# Designing a nanobody against an SCP-2 family sterol carrier protein

The target is an SCP-2 family sterol carrier protein from Amphritea.

Target sequence: MTDIQSLFAQMVGRFDSAAAAGLEAVFQYRLDEGDAYYAAISNGECTLGEGEHDEPSVTLLMDTETFKEVLDGETNGMQAFMAGRIRAEGDIMLATRLETLFPVS

Starting nanobody, numbered sequentially along the chain: QVKLEESGGGLVQAGRSLRLSCAASEHLGSFLIMGWFRQAPGKERESVAVIIISNGRTSYADSVKGRFTISRDNAKKTLYLQMNSLKPEDTAVYYCAAIRPTYRQKISWGQGTQVTVSS

Modelled complex:
Amino acid sequence: MTDIQSLFAQMVGRFDSAAAAGLEAVFQYRLDEGDAYYAAISNGECTLGEGEHDEPSVTLLMDTETFKEVLDGETNGMQAFMAGRIRAEGDIMLATRLETLFPVS
Amino acid sequence: QVKLEESGGGLVQAGRSLRLSCAASEHLGSFLIMGWFRQAPGKERESVAVIIISNGRTSYADSVKGRFTISRDNAKKTLYLQMNSLKPEDTAVYYCAAIRPTYRQKISWGQGTQVTVSS
Repeated sequence: MTDIQSLFAQMVGRFDSAAAAGLEAVFQYRLDEGDAYYAAISNGECTLGEGEHDEPSVTLLMDTETFKEVLDGETNGMQAFMAGRIRAEGDIMLATRLETLFPVS
Repeated sequence: QVKLEESGGGLVQAGRSLRLSCAASEHLGSFLIMGWFRQAPGKERESVAVIIISNGRTSYADSVKGRFTISRDNAKKTLYLQMNSLKPEDTAVYYCAAIRPTYRQKISWGQGTQVTVSS
């Protein structure tokens, strides 16, 4: 297992199913070293997938350092998004849901 | 094109307060996120406060937590930054920023307003 896979498993382990009520979405992540993972949310459940999903709802691009900082709570994800450290393509409104779907602690 | 116009900056003594305003050319409900940034001389622009328009959730930089408050008035199409207990370290040009819910993220910026805090 890679360090990156364990970070994504940690993020998904924080999933708040109540915050996901009614949400059907795929959050595609791409990191700067070519790592790609996705979180698929359906029926109040979240499944971690490796690689590229065929039809993501939104794609989030960031370097690995930014991902770690947000996961650890060292930087706020919405502030990183506004600063351009996290870039989004697709249904970018979904990015505003991430901190409630995957809360820090 | 979205137009954002900041006002309310100036010279103020440490410990005092200022309120910045950002007038938008369109209703605030059309934005996804709005926020305030600042840039001190010789430093990178940094995020100060953000608000998610749809739900009102806010986030603040650690350096301003408890002192600054972001808010809005939809009727006036205006975003505010209340800055209390100002410190010389808060001296910077302050910028209003907004993102519309488009396919690709794009940030619209105001021209900035200078805040100078003297000791």

All structures and binding outcomes here are computed predictions, not measurements.

## CDR3 and the target's strand

Q: The binder's Tyr103, in CDR3, rests against the target's Glu89 and Gly90 and shares a backbone hydrogen bond with Gly90. What does asparagine in place of Tyr103 do?

A: Predicted affinity is much lower, so the starting design stays. Asn103 merely grazes the target's Ile92, the bond to Gly90 disappears, and the binder's Arg104 loses its salt bridge to Glu89. The ring probably holds this stretch of CDR3 in position.

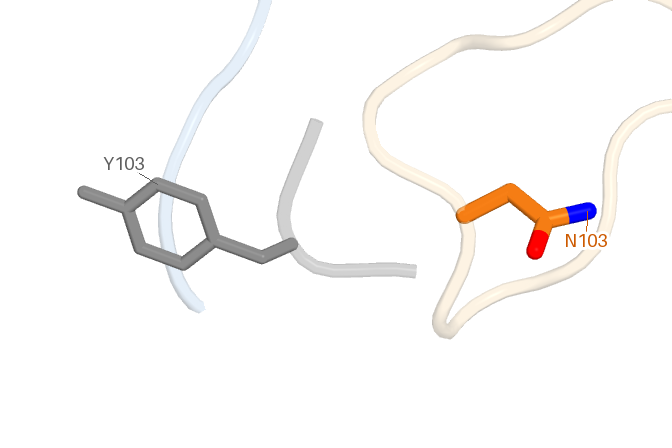
Asparagine in place of Tyr103, with the old binder laid onto the new pose, the old side chain gray and the new one orange; target residues, blue in these close-ups, are too distant to be drawn. Throughout, dashed lines are the polar contacts of just the one model drawn; the text goes by what most predictions agree on, which may be fewer bonds.

## The helical face around the target's Met78

Q: Ile33 in CDR1 touches the target's Phe81, Met82 and Thr96, while Arg57 in CDR2 forms a salt bridge with its Glu99 and touches Thr100. What follows from methionine in place of both Ile33 and Arg57?

A: The modelled interface improves, and this becomes the best design so far. Met33 trades Thr96 for the target's Met78, and Met57 lies against Met78, Glu99 and Thr100. Flexible, nonpolar coverage of Met78 may outweigh the lost salt bridge, though neither substitution can be credited alone.

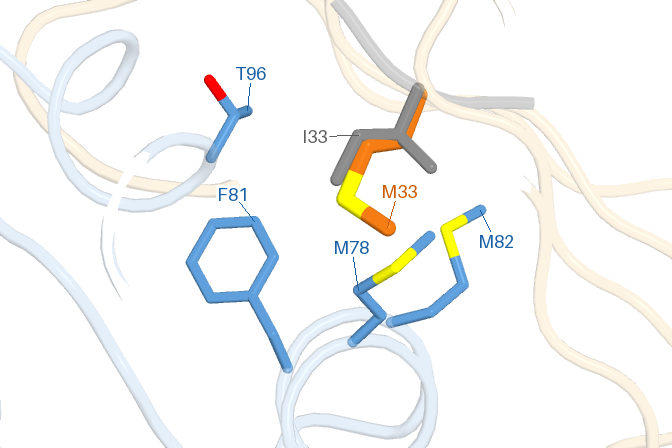
Methionine in place of Ile33, with the target's Met78, Phe81, Met82 and Thr96.

Q: Both new methionines touch the target's Met78. What about isoleucine in place of Met33, together with serine in place of Met57?

A: The pair is expected to hurt and is dropped. Ile33 resumes its original contacts, and Ser57 finds no lasting partner. Neither reaches Met78, which again suggests that covering it matters.

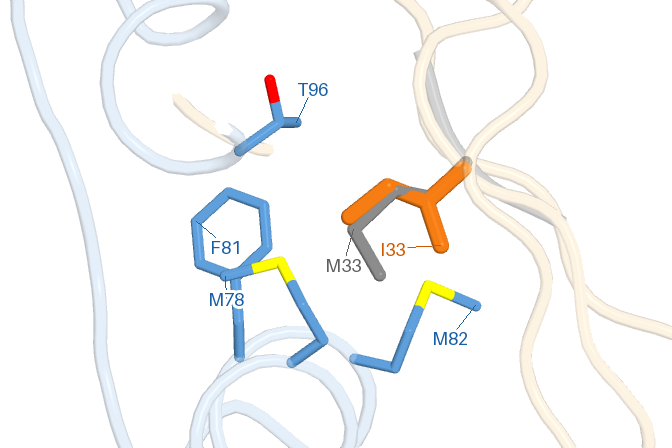
Isoleucine in place of Met33, with the target's Met78, Phe81, Met82 and Thr96.

Q: Thr58 in CDR2 only brushes the target's Met78. How does proline in place of Thr58 fare?

A: It is inferior by the score, and threonine stays. Pro58 is just as peripheral, but the binder's Met57 loses the target's Met78 and Glu99. Proline's restricted backbone may misalign its neighbour.

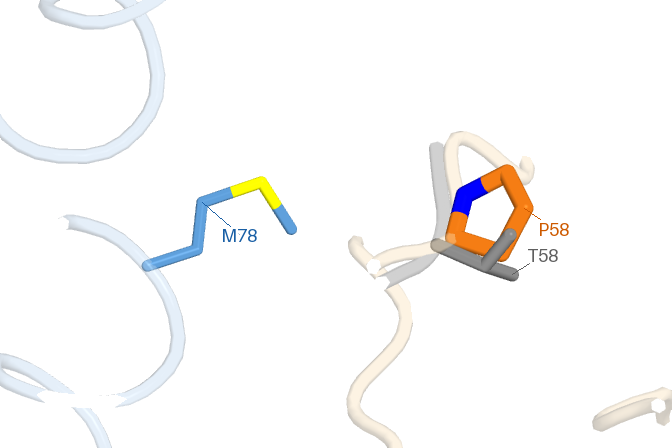
Proline in place of Thr58, with the target's Met78.

Q: Val50 in CDR2 sits against the target's Met78, Gln79 and Met82, and Arg100 in CDR3 skims its Ile92. What happens with tyrosine in place of Val50 and serine in place of Arg100?

A: The predicted effect is strongly negative, and both are discarded. No reliable pose emerges. A large ring could crowd the helix, but this step cannot separate the substitutions.

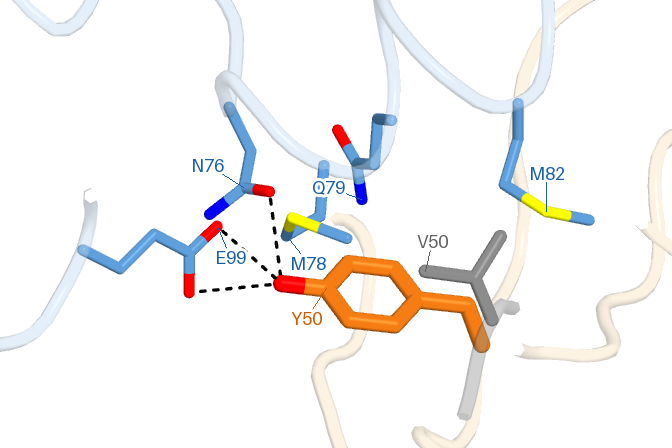
Tyrosine in place of Val50, with the target's Asn76, Met78, Gln79, Met82 and Glu99.

Q: What does histidine in place of Val50 do on its own, against the same target residues?

A: The modelled interface deteriorates sharply, so valine stays. His50 keeps the target's Met78 and Gln79 but loses Met82, while the binder's Met57 and Ser59 come off Met78. The site seems to need a compact, nonpolar side chain.

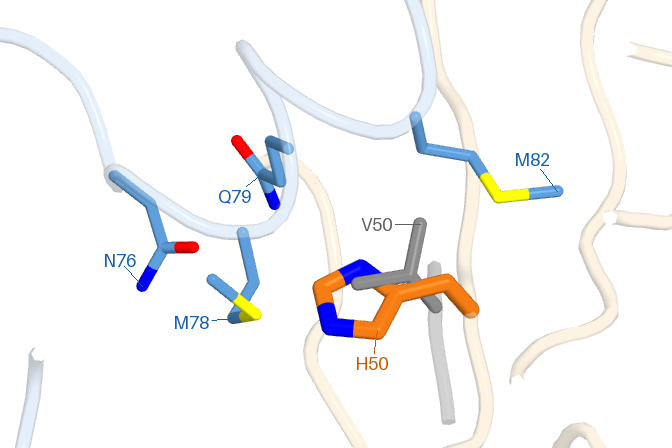
Histidine in place of Val50, with the target's Asn76, Met78, Gln79 and Met82.

## From the target's Glu89 to its Glu99

Q: Arg104 in CDR3 leans on the target's Glu89 and forms a salt bridge with it. What is the effect of glycine in place of Arg104?

A: Predicted affinity is far lower, and arginine is retained. The salt bridge goes, as do the backbone hydrogen bonds from the binder's Tyr103 and Gln105 to the target's Gly90 and Ala88. Glycine probably both removes a charged anchor and loosens the loop.

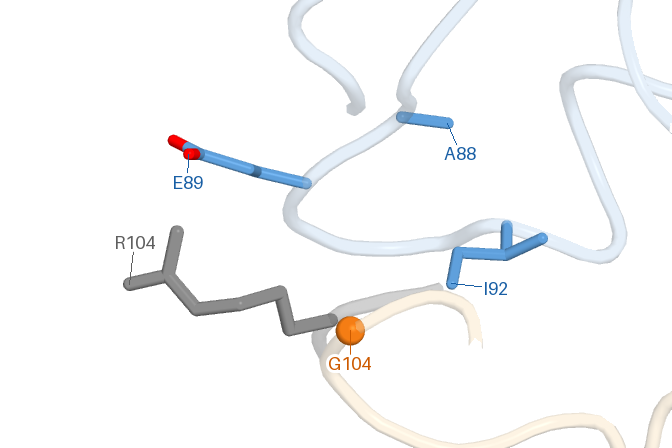
Glycine in place of Arg104, with the target's Ala88, Glu89 and Ile92.

Q: Ile52 in CDR2 contacts the target's Met78 and Thr96. What comes of tyrosine in place of Ile52?

A: It is superior by the score and becomes the best design so far. Tyr52 keeps both contacts, reaches the target's Phe81 and hydrogen-bonds to the backbone of Ala95. A ring with a polar tip appears to suit this space between helices, even though a few contacts elsewhere lapse, including the binder's Met57 with the target's Thr100.

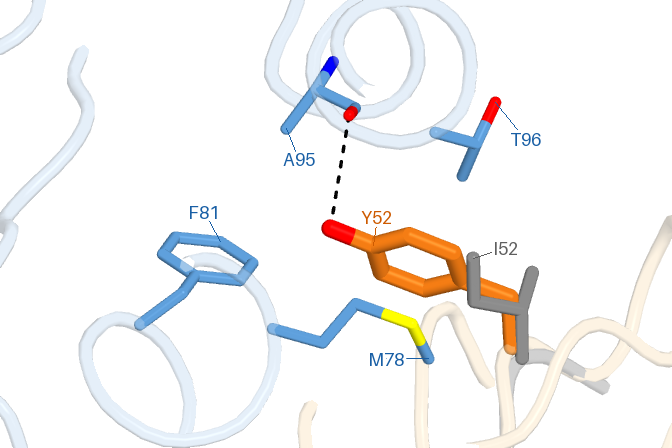
Tyrosine in place of Ile52, with the target's Met78, Phe81, Ala95 and Thr96.

Q: The binder's Met57 now lies against the target's Met78 and Glu99. What about glutamate in place of Met57?

A: This is expected to hurt badly, so methionine stays. Glu57 still touches Met78 but brings a negative charge close to Glu99. Repulsion is the likely cause, at a position that has accommodated both positive arginine and neutral methionine.

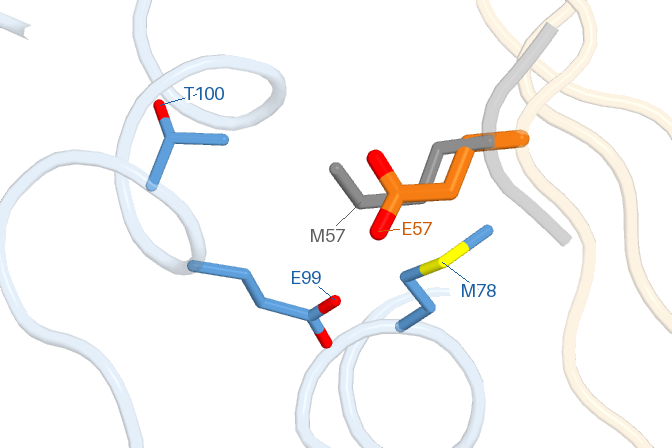
Glutamate in place of Met57, with the target's Met78, Glu99 and Thr100.

## Around the target's Met82 and Gln79

Q: Gly35 in CDR1 makes only glancing contact with the target's Met82. What does valine in place of Gly35 do?

A: The predicted effect is very negative, and glycine remains. The complex has no dependable pose. Glycine may leave room that Met82 or neighbouring binder side chains need.

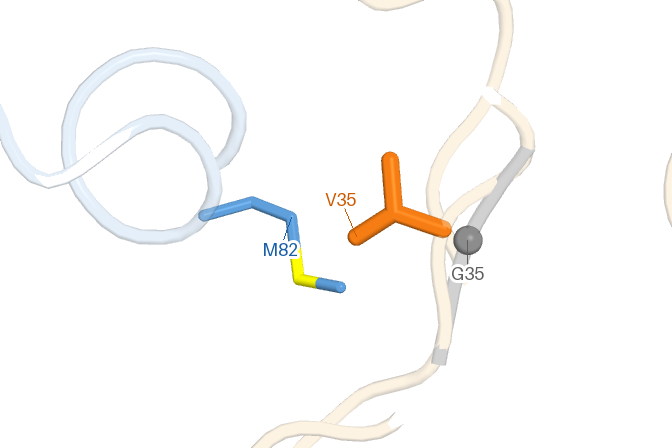
Valine in place of Gly35, laid onto the earlier design's pose, with the target's Met82.

Q: Ser59 in CDR2 hydrogen-bonds to the target's Asn76 and Gln79 and touches Met78. How does isoleucine in place of Ser59 fare?

A: Predicted affinity is much lower, and the substitution is dropped. The pose becomes uncertain. Isoleucine adds bulk and has no hydroxyl, probably a poor match for those two amide side chains.

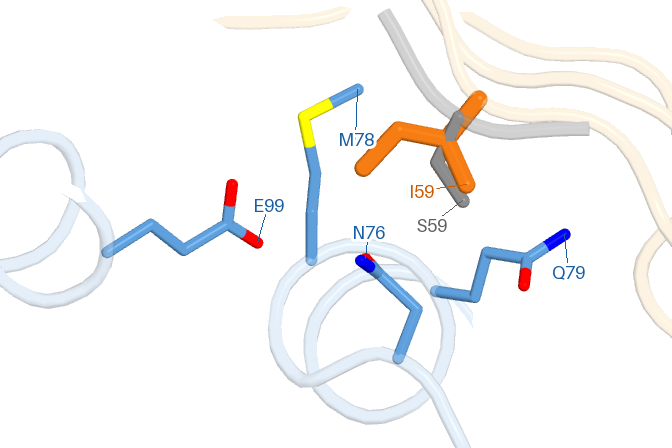
Isoleucine in place of Ser59, with the target's Asn76, Met78, Gln79 and Glu99.

Q: In CDR2, Ile51 grazes the target's Met78 and Asn55 grazes its Thr96. What follows from phenylalanine in place of Ile51 and aspartate in place of Asn55?

A: The pair is far inferior by the score and is not kept. No convincing pose is found, and such faint original contacts do not explain why.

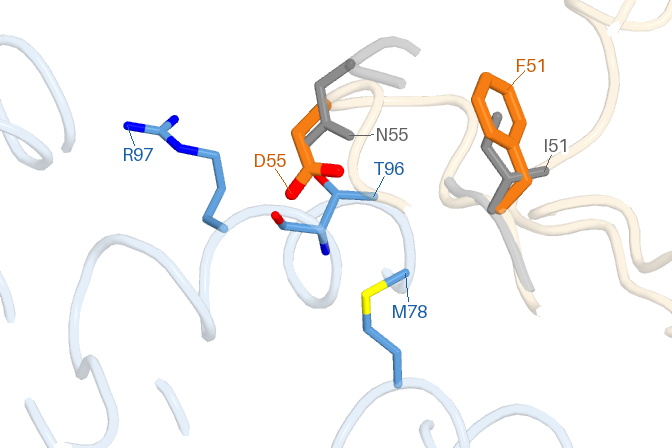
Aspartate in place of Asn55 and phenylalanine in place of Ile51, laid onto the earlier design's pose, with the target's Met78, Thr96 and Arg97.

Q: The binder's Met33 nestles among the target's Met78, Phe81 and Met82. What happens with tryptophan in place of Met33?

A: The modelled interface deteriorates severely, so methionine stays. The binder cannot be placed with confidence. A broad, rigid ring is probably too much for a space that accepts isoleucine or methionine.

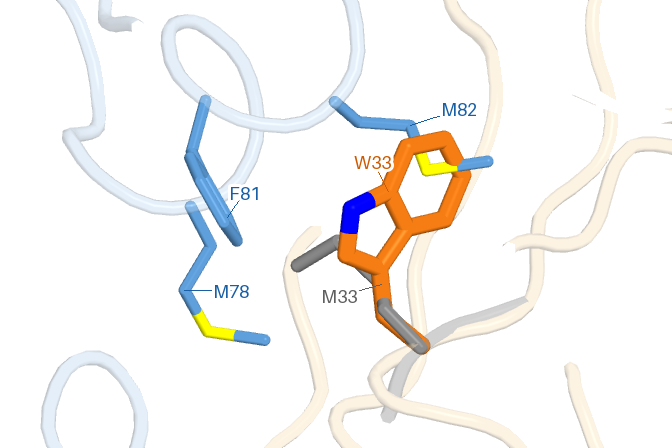
Tryptophan in place of Met33, laid onto the earlier design's pose, with the target's Met78, Phe81 and Met82.

Q: The binder's Gly35 and Arg100 lightly touch the target's Met82 and Ile92, respectively. What about arginine in place of Gly35 with lysine in place of Arg100?

A: The predicted effect is strongly negative, and neither is carried forward. There is no trustworthy pose. The earlier valine result makes crowding at position 35 plausible, though the lysine's share is unknown.

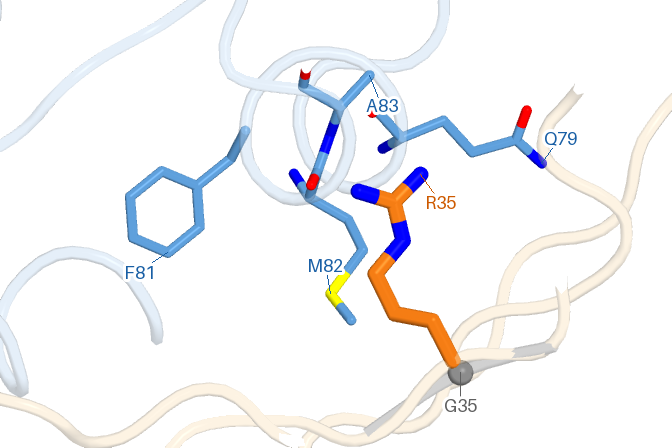
Arginine in place of Gly35, laid onto the earlier design's pose, with the target's Gln79, Phe81, Met82 and Ala83.

Q: The binder's Met33 covers the target's Met78, Phe81 and Met82, and Arg104 pairs with its Glu89. What does serine in place of both Met33 and Arg104 do?

A: Predicted affinity is far lower, leaving the best design so far unchanged. No settled pose results. Serine can supply neither the nonpolar bulk nor the charge, and either loss could contribute.

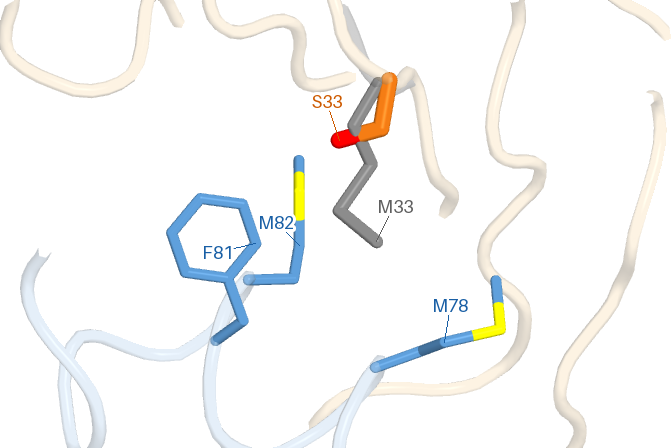
Serine in place of Met33, laid onto the earlier design's pose, with the target's Met78, Phe81 and Met82.

## CDR3 and CDR2 along the helices

Q: Ile99 in CDR3 rests on the target's Met82. What comes of methionine in place of Ile99?

A: It is expected to help, and this becomes the best design so far. Met99 touches the target's Phe81 as well as Met82. The binder's Ile107 also reaches Met82 and its Leu32 regains the target's Thr96, although Gln105 gives up a hydrogen bond to the Phe81 backbone. The longer, unbranched chain probably fits this nonpolar patch more closely.

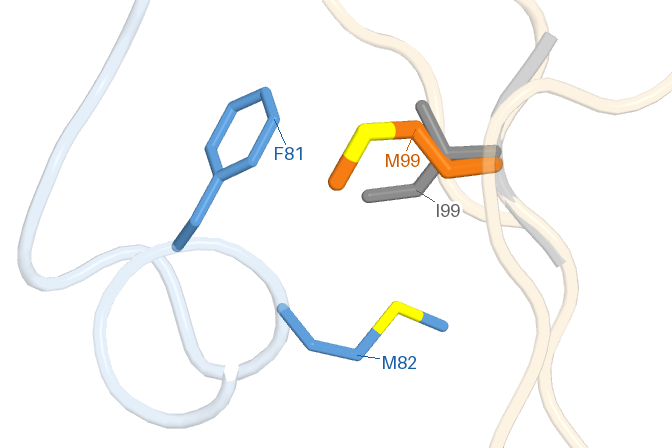
Methionine in place of Ile99, with the target's Phe81 and Met82.

Q: The binder's Val50 contacts the target's Met78, Gln79 and Met82, while Tyr103 holds its Glu89 and Gly90. What about tyrosine in place of Val50 and valine in place of Tyr103?

A: The design is much inferior by the score and is set aside. Its pose is unreliable. Earlier single substitutions suggest that both positions are sensitive, so either could be responsible.

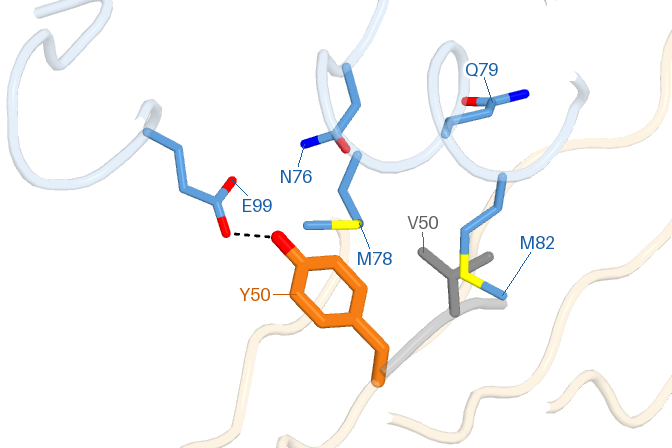
Tyrosine in place of Val50, with the target's Asn76, Met78, Gln79, Met82 and Glu99.

Q: Ser54 in CDR2 skims the target's Met93 and Thr96. How does tyrosine in place of Ser54 fare?

A: Predicted affinity is lower, so serine stays. Tyr54 lies against both residues and hydrogen-bonds to Thr96, but the binder's Tyr52 loses its bond to the target's Ala95, and Met33 loses the target's Met78. Gains at the rim apparently come at the expense of the centre.

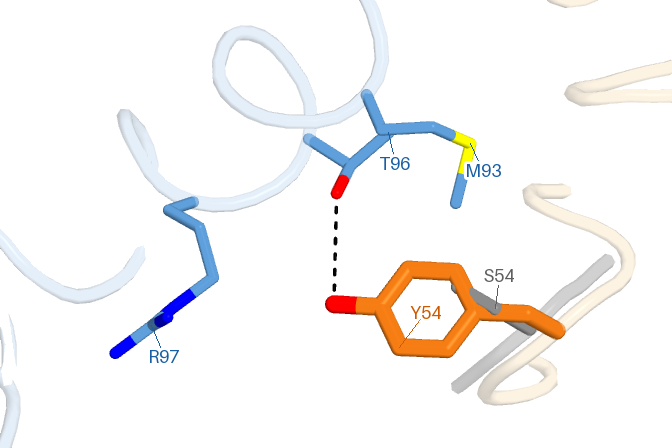
Tyrosine in place of Ser54, with the target's Met93, Thr96 and Arg97.

Q: The binder's Ser54 lies near the target's Met93 and Thr96, and Ser59 hydrogen-bonds to its Asn76 and Gln79. What happens with glycine in place of Ser54 and tyrosine in place of Ser59?

A: The modelled interface deteriorates greatly, and both are dropped. Gly54 makes no stable contact, and Tyr59 touches Asn76 and Gln79 without hydrogen-bonding to them. The binder's Tyr52 and Tyr60 also lose their bonds to the target's Ala95 and Gln79. Bulk at position 59 is a suspect, as with isoleucine, but the glycine may contribute.

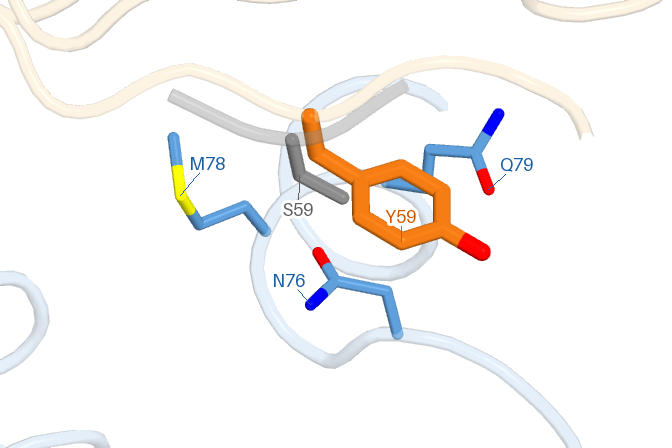
Tyrosine in place of Ser59, with the target's Asn76, Met78 and Gln79.

## The whole interface

The best design overall carries methionine in place of Ile33, Arg57 and Ile99, and tyrosine in place of Ile52. Its predicted affinity is far higher than the starting design's, and its interface is modelled with confidence.

Final sequence: QVKLEESGGGLVQAGRSLRLSCAASEHLGSFLMMGWFRQAPGKERESVAVIYISNGMTSYADSVKGRFTISRDNAKKTLYLQMNSLKPEDTAVYYCAAMRPTYRQKISWGQGTQVTVSS

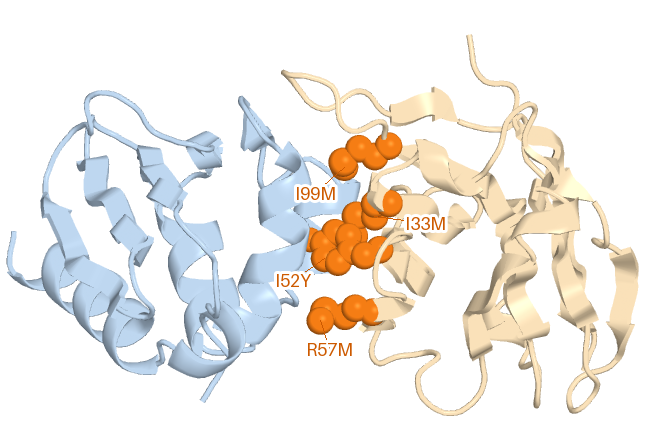
The final complex, with the target pale blue, the binder pale orange and the side chains that differ from the start shown as orange spheres.

The predictions favor close nonpolar coverage of the target's Met78, Phe81 and Met82. On the binder, that means flexible methionines at 33, 57 and 99, compact Val50, and Tyr52, which also bonds to the target's Ala95 backbone. The binder's Leu32 and Phe37 extend this contact surface, though neither is varied.

Around that core, the predictions favor small, polar Ser59 facing the target's Asn76 and Gln79. In CDR3 they favor aromatic Tyr103 beside the target's Gly90 and positive Arg104 against its Glu89, with Gln105 bonding to the target's backbone nearby.

They disfavor added bulk at binder positions 35, 50, 54 and 59, tryptophan at 33, proline at 58, and a negative charge facing the target's Glu99.